The target is Archease from a Candidatus Woesearchaeota archaeon.

Target sequence: MEKYRFFEHTADMKFQAYGKSLEEAFSNAALALTDVIVEVKEVEQIIKKEIIIESEDKKALLYDFLEKFLYFMDAEHFVISKIISLNIEKGKKFRLTANVSGNVGLDKYSFKRHVKAVTYNDMIIDEKPENVMIQVVLDL

Starting binder sequence: MSYIERALDEIYARILELDPEPAEVHRKIVALGRKEGNMELALEAAESLLKRVEGKAEYRRARRQ

Modelled complex:
Amino acid sequence: MEKYRFFEHTADMKFQAYGKSLEEAFSNAALALTDVIVEVKEVEQIIKKEIIIESEDKKALLYDFLEKFLYFMDAEHFVISKIISLNIEKGKKFRLTANVSGNVGLDKYSFKRHVKAVTYNDMIIDEKPENVMIQVVLDL
Amino acid sequence: MSYIERALDEIYARILELDPEPAEVHRKIVALGRKEGNMELALEAAESLLKRVEGKAEYRRARRQ
Repeated sequence: MEKYRFFEHTADMKFQAYGKSLEEAFSNAALALTDVIVEVKEVEQIIKKEIIIESEDKKALLYDFLEKFLYFMDAEHFVISKIISLNIEKGKKFRLTANVSGNVGLDKYSFKRHVKAVTYNDMIIDEKPENVMIQVVLDL
Repeated sequence: MSYIERALDEIYARILELDPEPAEVHRKIVALGRKEGNMELALEAAESLLKRVEGKAEYRRARRQ
């Protein structure tokens, strides 16, 4: 006779993003993150922003890049609609330069979920020729 | 509204101990909350920021060993 049962409950969201390049996969990861928060397809392209990030490894670069969008939402109510361009260069550190478009609108777009953090837990960057996969776990 | 303000101050102090760069982000979050009269949202955002600062600091420490 069963006395009790546990069910797996997580306040986490796991997604995978894909691309033919690291840049494309990073771009799609940013769109996935935004789509957790709002309906990304409904976001208007009104405001442009430039993002410049340097990090010591690719996972840190991904974390810092995705965190930038949480900052935009929390500090400015800005959400992206599109990644216009994104470039990753390897020098002494990895350097990411992106141009994005989106809009400001706390009440303009239907809020879906709050994302507390990007995490390093189970983060994967799998780079195969023409088949890059990124896996990220979000804390909700 | 002293309990939210005290919580925000505690979060700010903890962020400064870990990484002074995100401290400006915390100030922007608080300023936006005051401007909009929504300090509960500001506290939520600040708590989320602290969690990210903590996770980043732990990752950097582990990697540099």

All structures and outcomes described here are predictions, with no binding measurements behind them.

The first design makes the swap L49->I in the binder's third helix, where leucine only grazes target E67. It comes out behind the starting binder in the prediction. No reliable pose is found, perhaps because a side chain branched next to the backbone fits this helix less well.

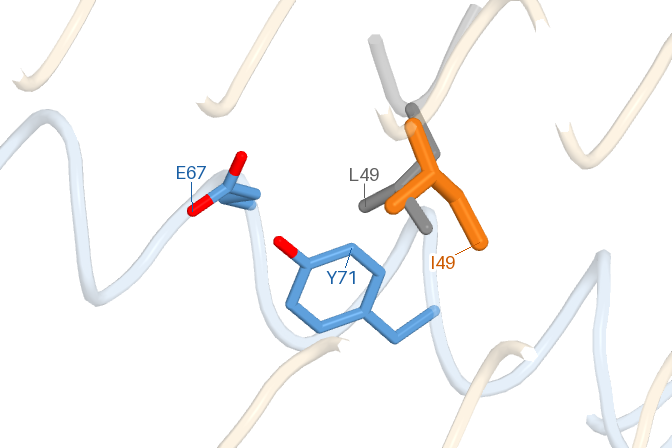
L49->I near target E67 and Y71, with the old side chain in gray, the new one in orange and target residues in blue. Here and below, any dashes link polar atoms that lie close in one sampled model; the text counts only contacts that most of the models share.

R52->L, in the same helix, replaces an arginine that forms salt bridges with target E67 and D74, packs against E67, L70 and A117, and makes backbone-mediated hydrogen bonds with Y63 and K116. The predicted effect is negative. The binder cannot be placed with confidence, plausibly because leucine offers the acidic residues no positive charge.

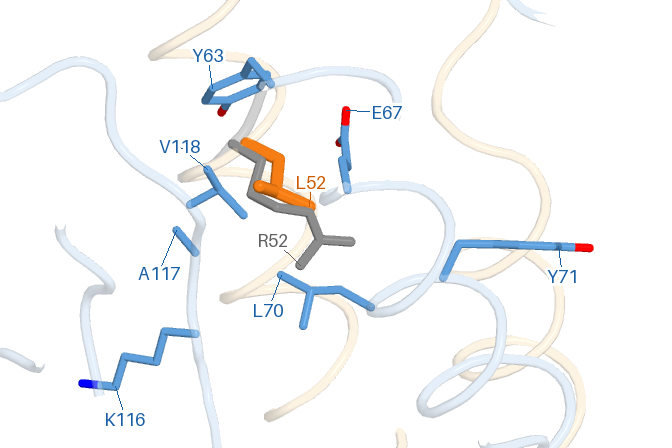
R52->L laid onto the earlier pose, with target Y63, E67, L70 and K116.

In the binder's second helix, L32->V shortens a side chain resting on target A75 and H77. This design is inferior by the score. Its placement is uncertain, and valine may have the wrong shape for that surface.

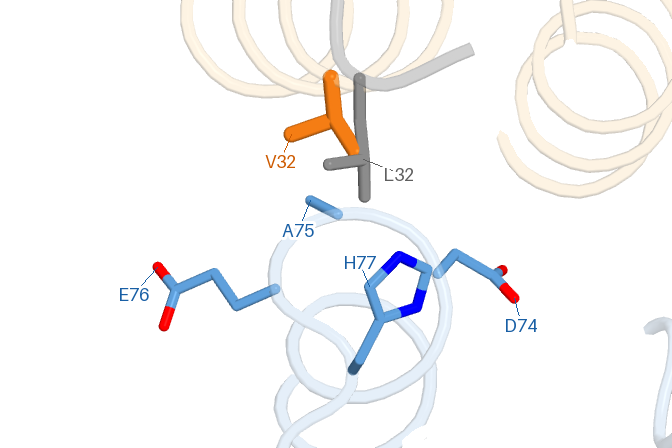
L32->V beside target A75 and H77.

L32->I exchanges the same leucine, against target A75 and H77, for its isomer. The swap is computed to be unfavorable, and again no dependable pose emerges. Since isoleucine preserves size, the likelier problem is the branching near the backbone that it shares with valine.

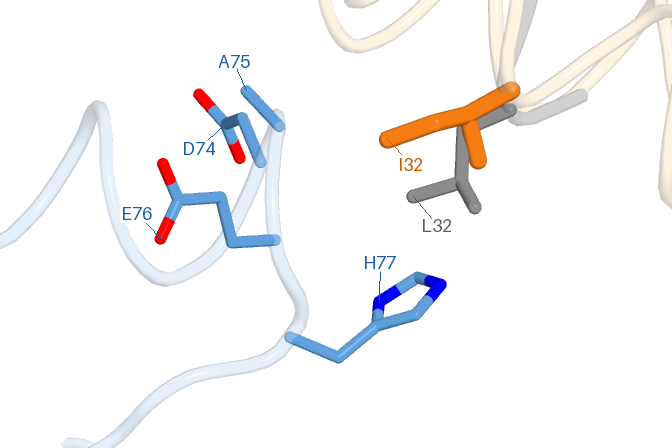
L32->I beside target A75 and H77.

L41->A trims a third-helix residue that just brushes target H77. The predicted effect is neutral, and the starting binder remains the running best. Alanine makes no lasting contact with the target, suggesting that this position contributes little.

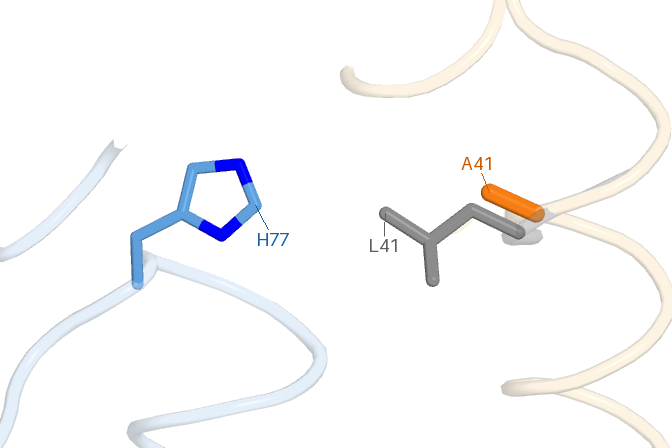
L41->A near target H77.

Further along that helix, S48->N alters a serine that hydrogen-bonds to target H114 and lies against K116. The design comes out ahead in the prediction and becomes the running best. Asparagine keeps both interactions. Its longer amide side chain may reach the histidine more comfortably, although the contacts alone do not explain the gain.

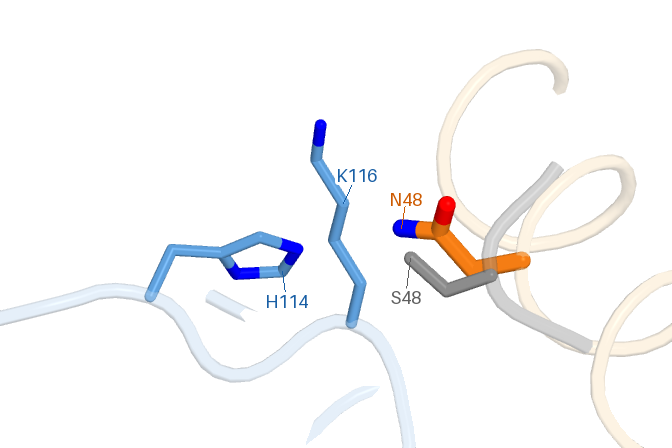
S48->N with target H114 and K116.

With binder N48 in place, R52->W puts a bulky ring where arginine pairs with target E67 and D74. The predicted effect is strongly negative. No convincing complex results, probably because tryptophan cannot reproduce the salt bridges.

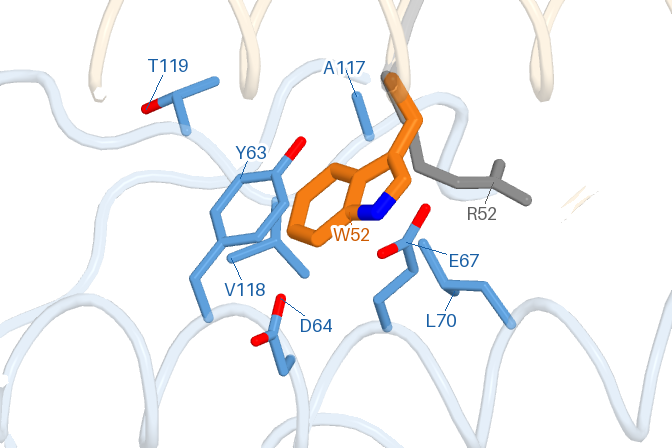
R52->W laid onto the earlier pose, with target Y63, E67, L70 and A117.

A45->L enlarges a third-helix alanine that sits against target D74. The swap is computed to be favorable and is carried forward. Leucine touches the same aspartate, while a salt bridge appears elsewhere between binder E21 and target K68. Fuller packing or a small shift in the pose could account for the benefit.

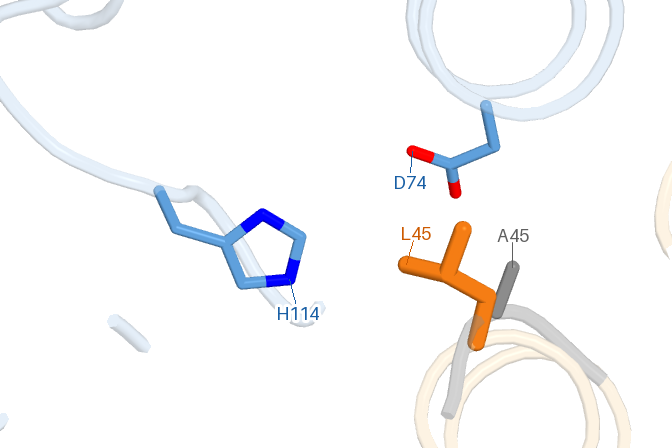
A45->L with target D74 and H114.

G55->I adds a side chain to the third helix where glycine has no stable target contact. The design is far superior by the score and becomes the running best. Isoleucine packs against target Y63 and Y120, presumably burying aromatic surface that glycine leaves uncovered. Replacing a flexible glycine may also steady the helix. The bridge from binder E21 to target K68 disappears, so it seems dispensable.

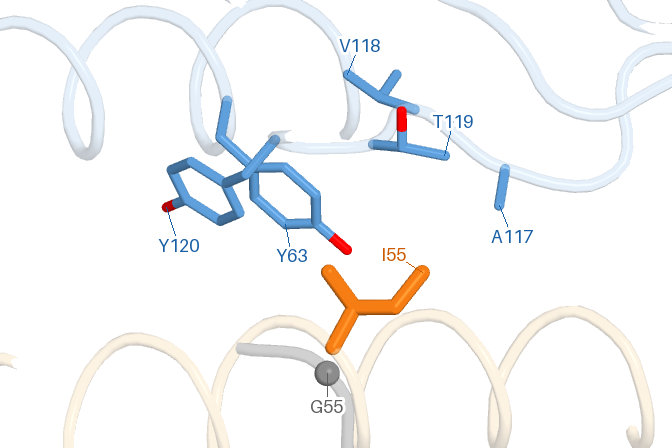
G55->I with target Y63, A117 and Y120.

E36->M changes a second-helix glutamate that hydrogen-bonds to target H77 and lies against it. The result comes out behind in the prediction. Methionine merely skims target L106, which apparently does not compensate for the lost polar interaction.

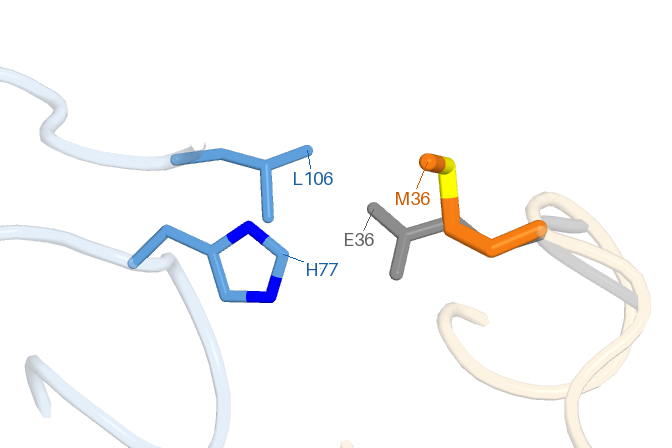
E36->M near target H77 and L106.

K56->R keeps the charge of a third-helix lysine paired with target D64. By the score it is level with the running best, so lysine stays. Arginine preserves the salt bridge and adds packing against target Y63 and D64, suggesting that charge matters more here than extra contact.

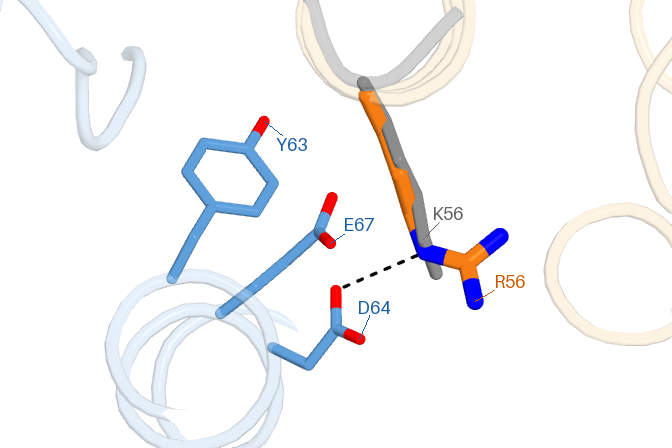
K56->R with target Y63, D64 and E67.

Y59->M removes a third-helix tyrosine that hydrogen-bonds to target D57 and packs against both D57 and Y120. It is computed to be highly unfavorable. Methionine retains only the contact with target Y120. Binder R63 also stops packing against target D57, although binder R52 gains contact with target Y71. The reduced hold on the aspartate is the likely cost.

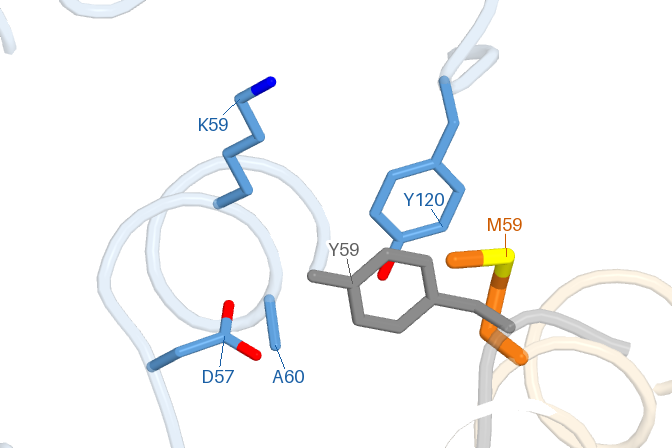
Y59->M with target D57, A60 and Y120.

Y59->S keeps a hydroxyl but drops the ring that meets target D57 and Y120. This design comes out far behind in the prediction. Serine still touches target Y120 but seems too short to bring its hydroxyl to D57.

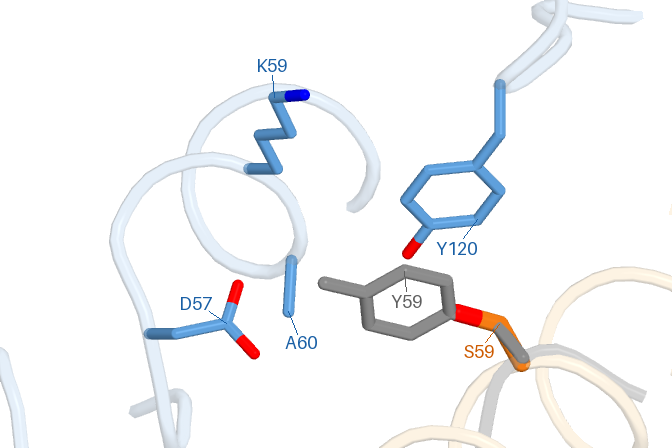
Y59->S with target D57, A60 and Y120.

E44->K reverses the charge of a third-helix residue in marginal contact with target H114. The prediction is essentially unchanged, and the swap is not retained. Lysine finds no consistent partner on the target, as expected of a peripheral position.

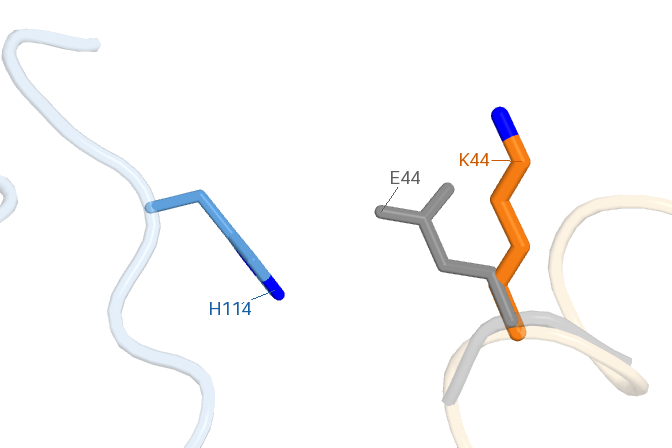
E44->K near target H114.

R52->Y substitutes a polar aromatic residue for the arginine bridging target E67 and D74. The design is markedly inferior by the score. Its pose is unresolved, suggesting that a neutral hydroxyl cannot stand in for the charged guanidinium group.

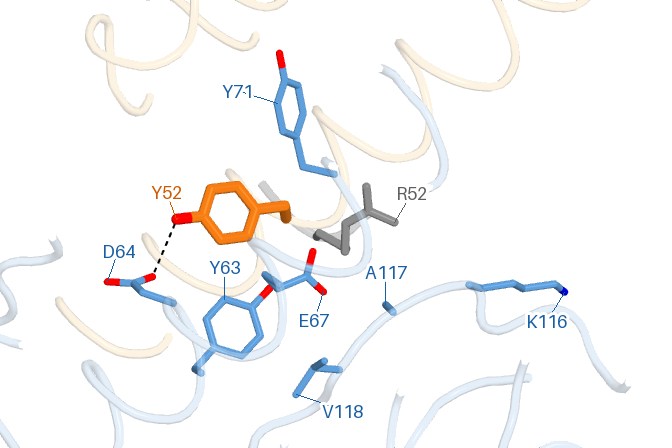
R52->Y with target Y63, E67, Y71 and K116.

R52->E reverses the charge facing those same target acids, E67 and D74. The predicted effect is large and negative. Once more there is no trustworthy pose. Glutamate probably adds repulsion to the loss of salt bridges common to every replacement here.

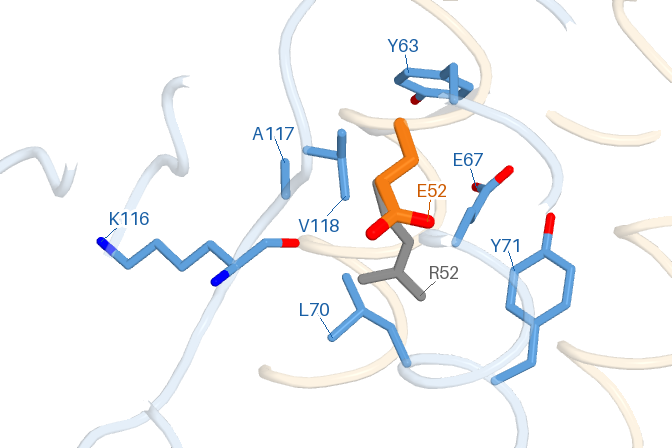
R52->E laid onto the earlier pose, with target Y63, E67, L70 and K116.

Y59->R introduces a positive charge where tyrosine engages target D57 and Y120. The swap is computed to be unfavorable. Arginine forms a salt bridge with target D57 and packs against Y120, which may explain why it costs less than methionine or serine. Elsewhere, binder K56 gains packing with target Y63 and a salt bridge to target E67, while binder R52 loses its backbone hydrogen bond to target Y63. Tyrosine's rigid ring appears to fit better.

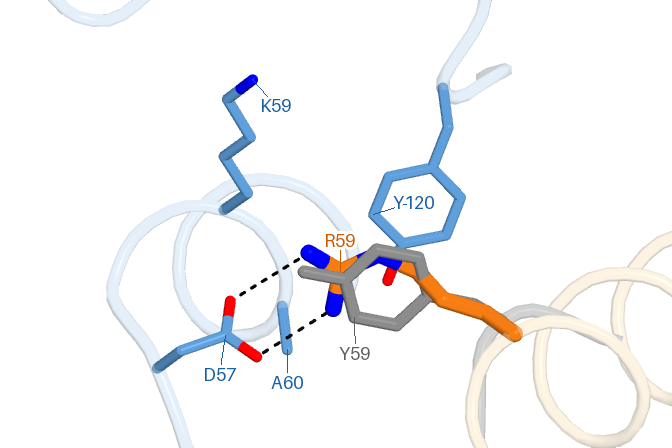
Y59->R with target D57, K59 and Y120.

E36->I puts a branched hydrophobic residue in place of the glutamate hydrogen-bonded to target H77. By the score, it is inferior to the running best. Isoleucine has no persistent target contact, which, as with methionine, points to the value of a polar partner for the histidine.

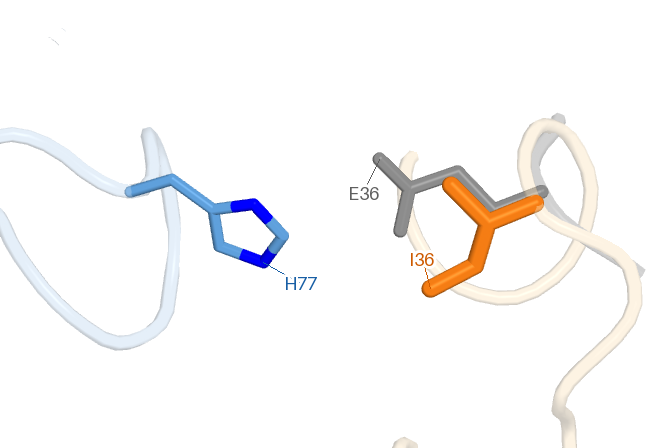
E36->I near target H77.

L45->A returns the leucine lying against target D74 to the original alanine. The swap is computed to be about neutral, so leucine stays. Alanine still touches target D74, and binder R52 gains contact with target Y71. Leucine's earlier advantage may depend on context, fading once binder I55 is present.

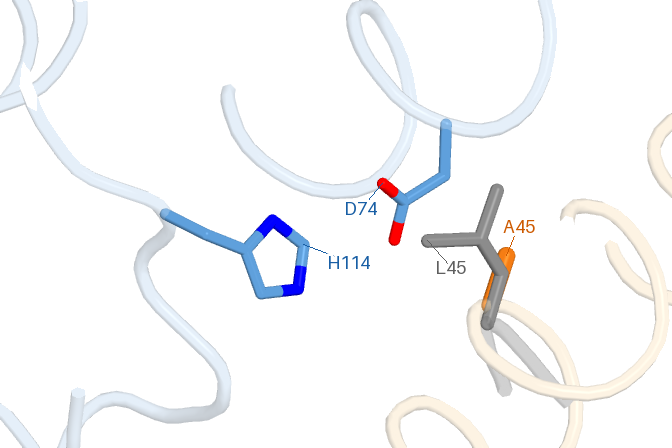
L45->A with target D74 and H114.

The best design overall is A45->L + S48->N + G55->I, which comes out far ahead of the starting binder in the prediction and has a confidently modelled interface.

Final binder sequence: MSYIERALDEIYARILELDPEPAEVHRKIVALGRKEGNMELALELAENLLKRVEIKAEYRRARRQ

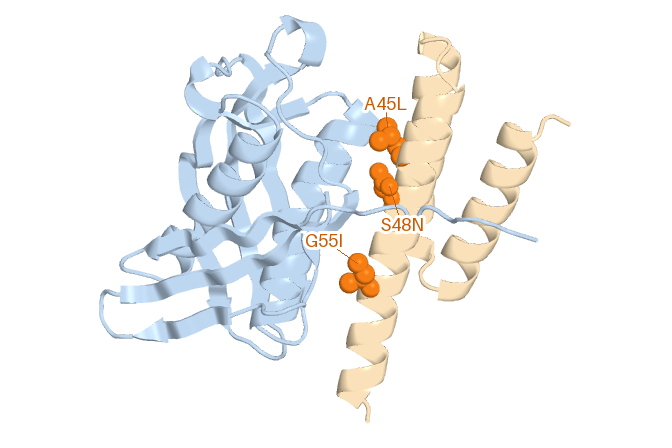
The whole final complex, with the target in pale blue, the binder in pale orange and the side chains of A45->L + S48->N + G55->I as orange spheres.

Against this target, the predictions favor a binder whose third helix combines charge pairing with hydrophobic packing. Binder position 52 calls for arginine to pair with target E67 and D74. Position 55 benefits greatly from a hydrophobic isoleucine against target Y63 and Y120, and position 59 does best with tyrosine, which both packs against and hydrogen-bonds to target D57. Asparagine is preferred to serine at binder position 48, beside target H114. Binder K51, K56 and R63 add modelled salt bridges to target D139, D64 and D57, respectively, with arginine serving about equally well at 56.

On the binder's second helix, the predictions favor leucine at 32 against target A75 and H77, and a hydrogen-bonding glutamate at 36 for that histidine. Binder positions 41 and 44 tolerate the swaps tried, as does 45 once I55 is present. The changes to avoid, by these predictions, are replacing binder R52 or Y59, placing side chains branched near the backbone at 32 or 49, and making 36 hydrophobic.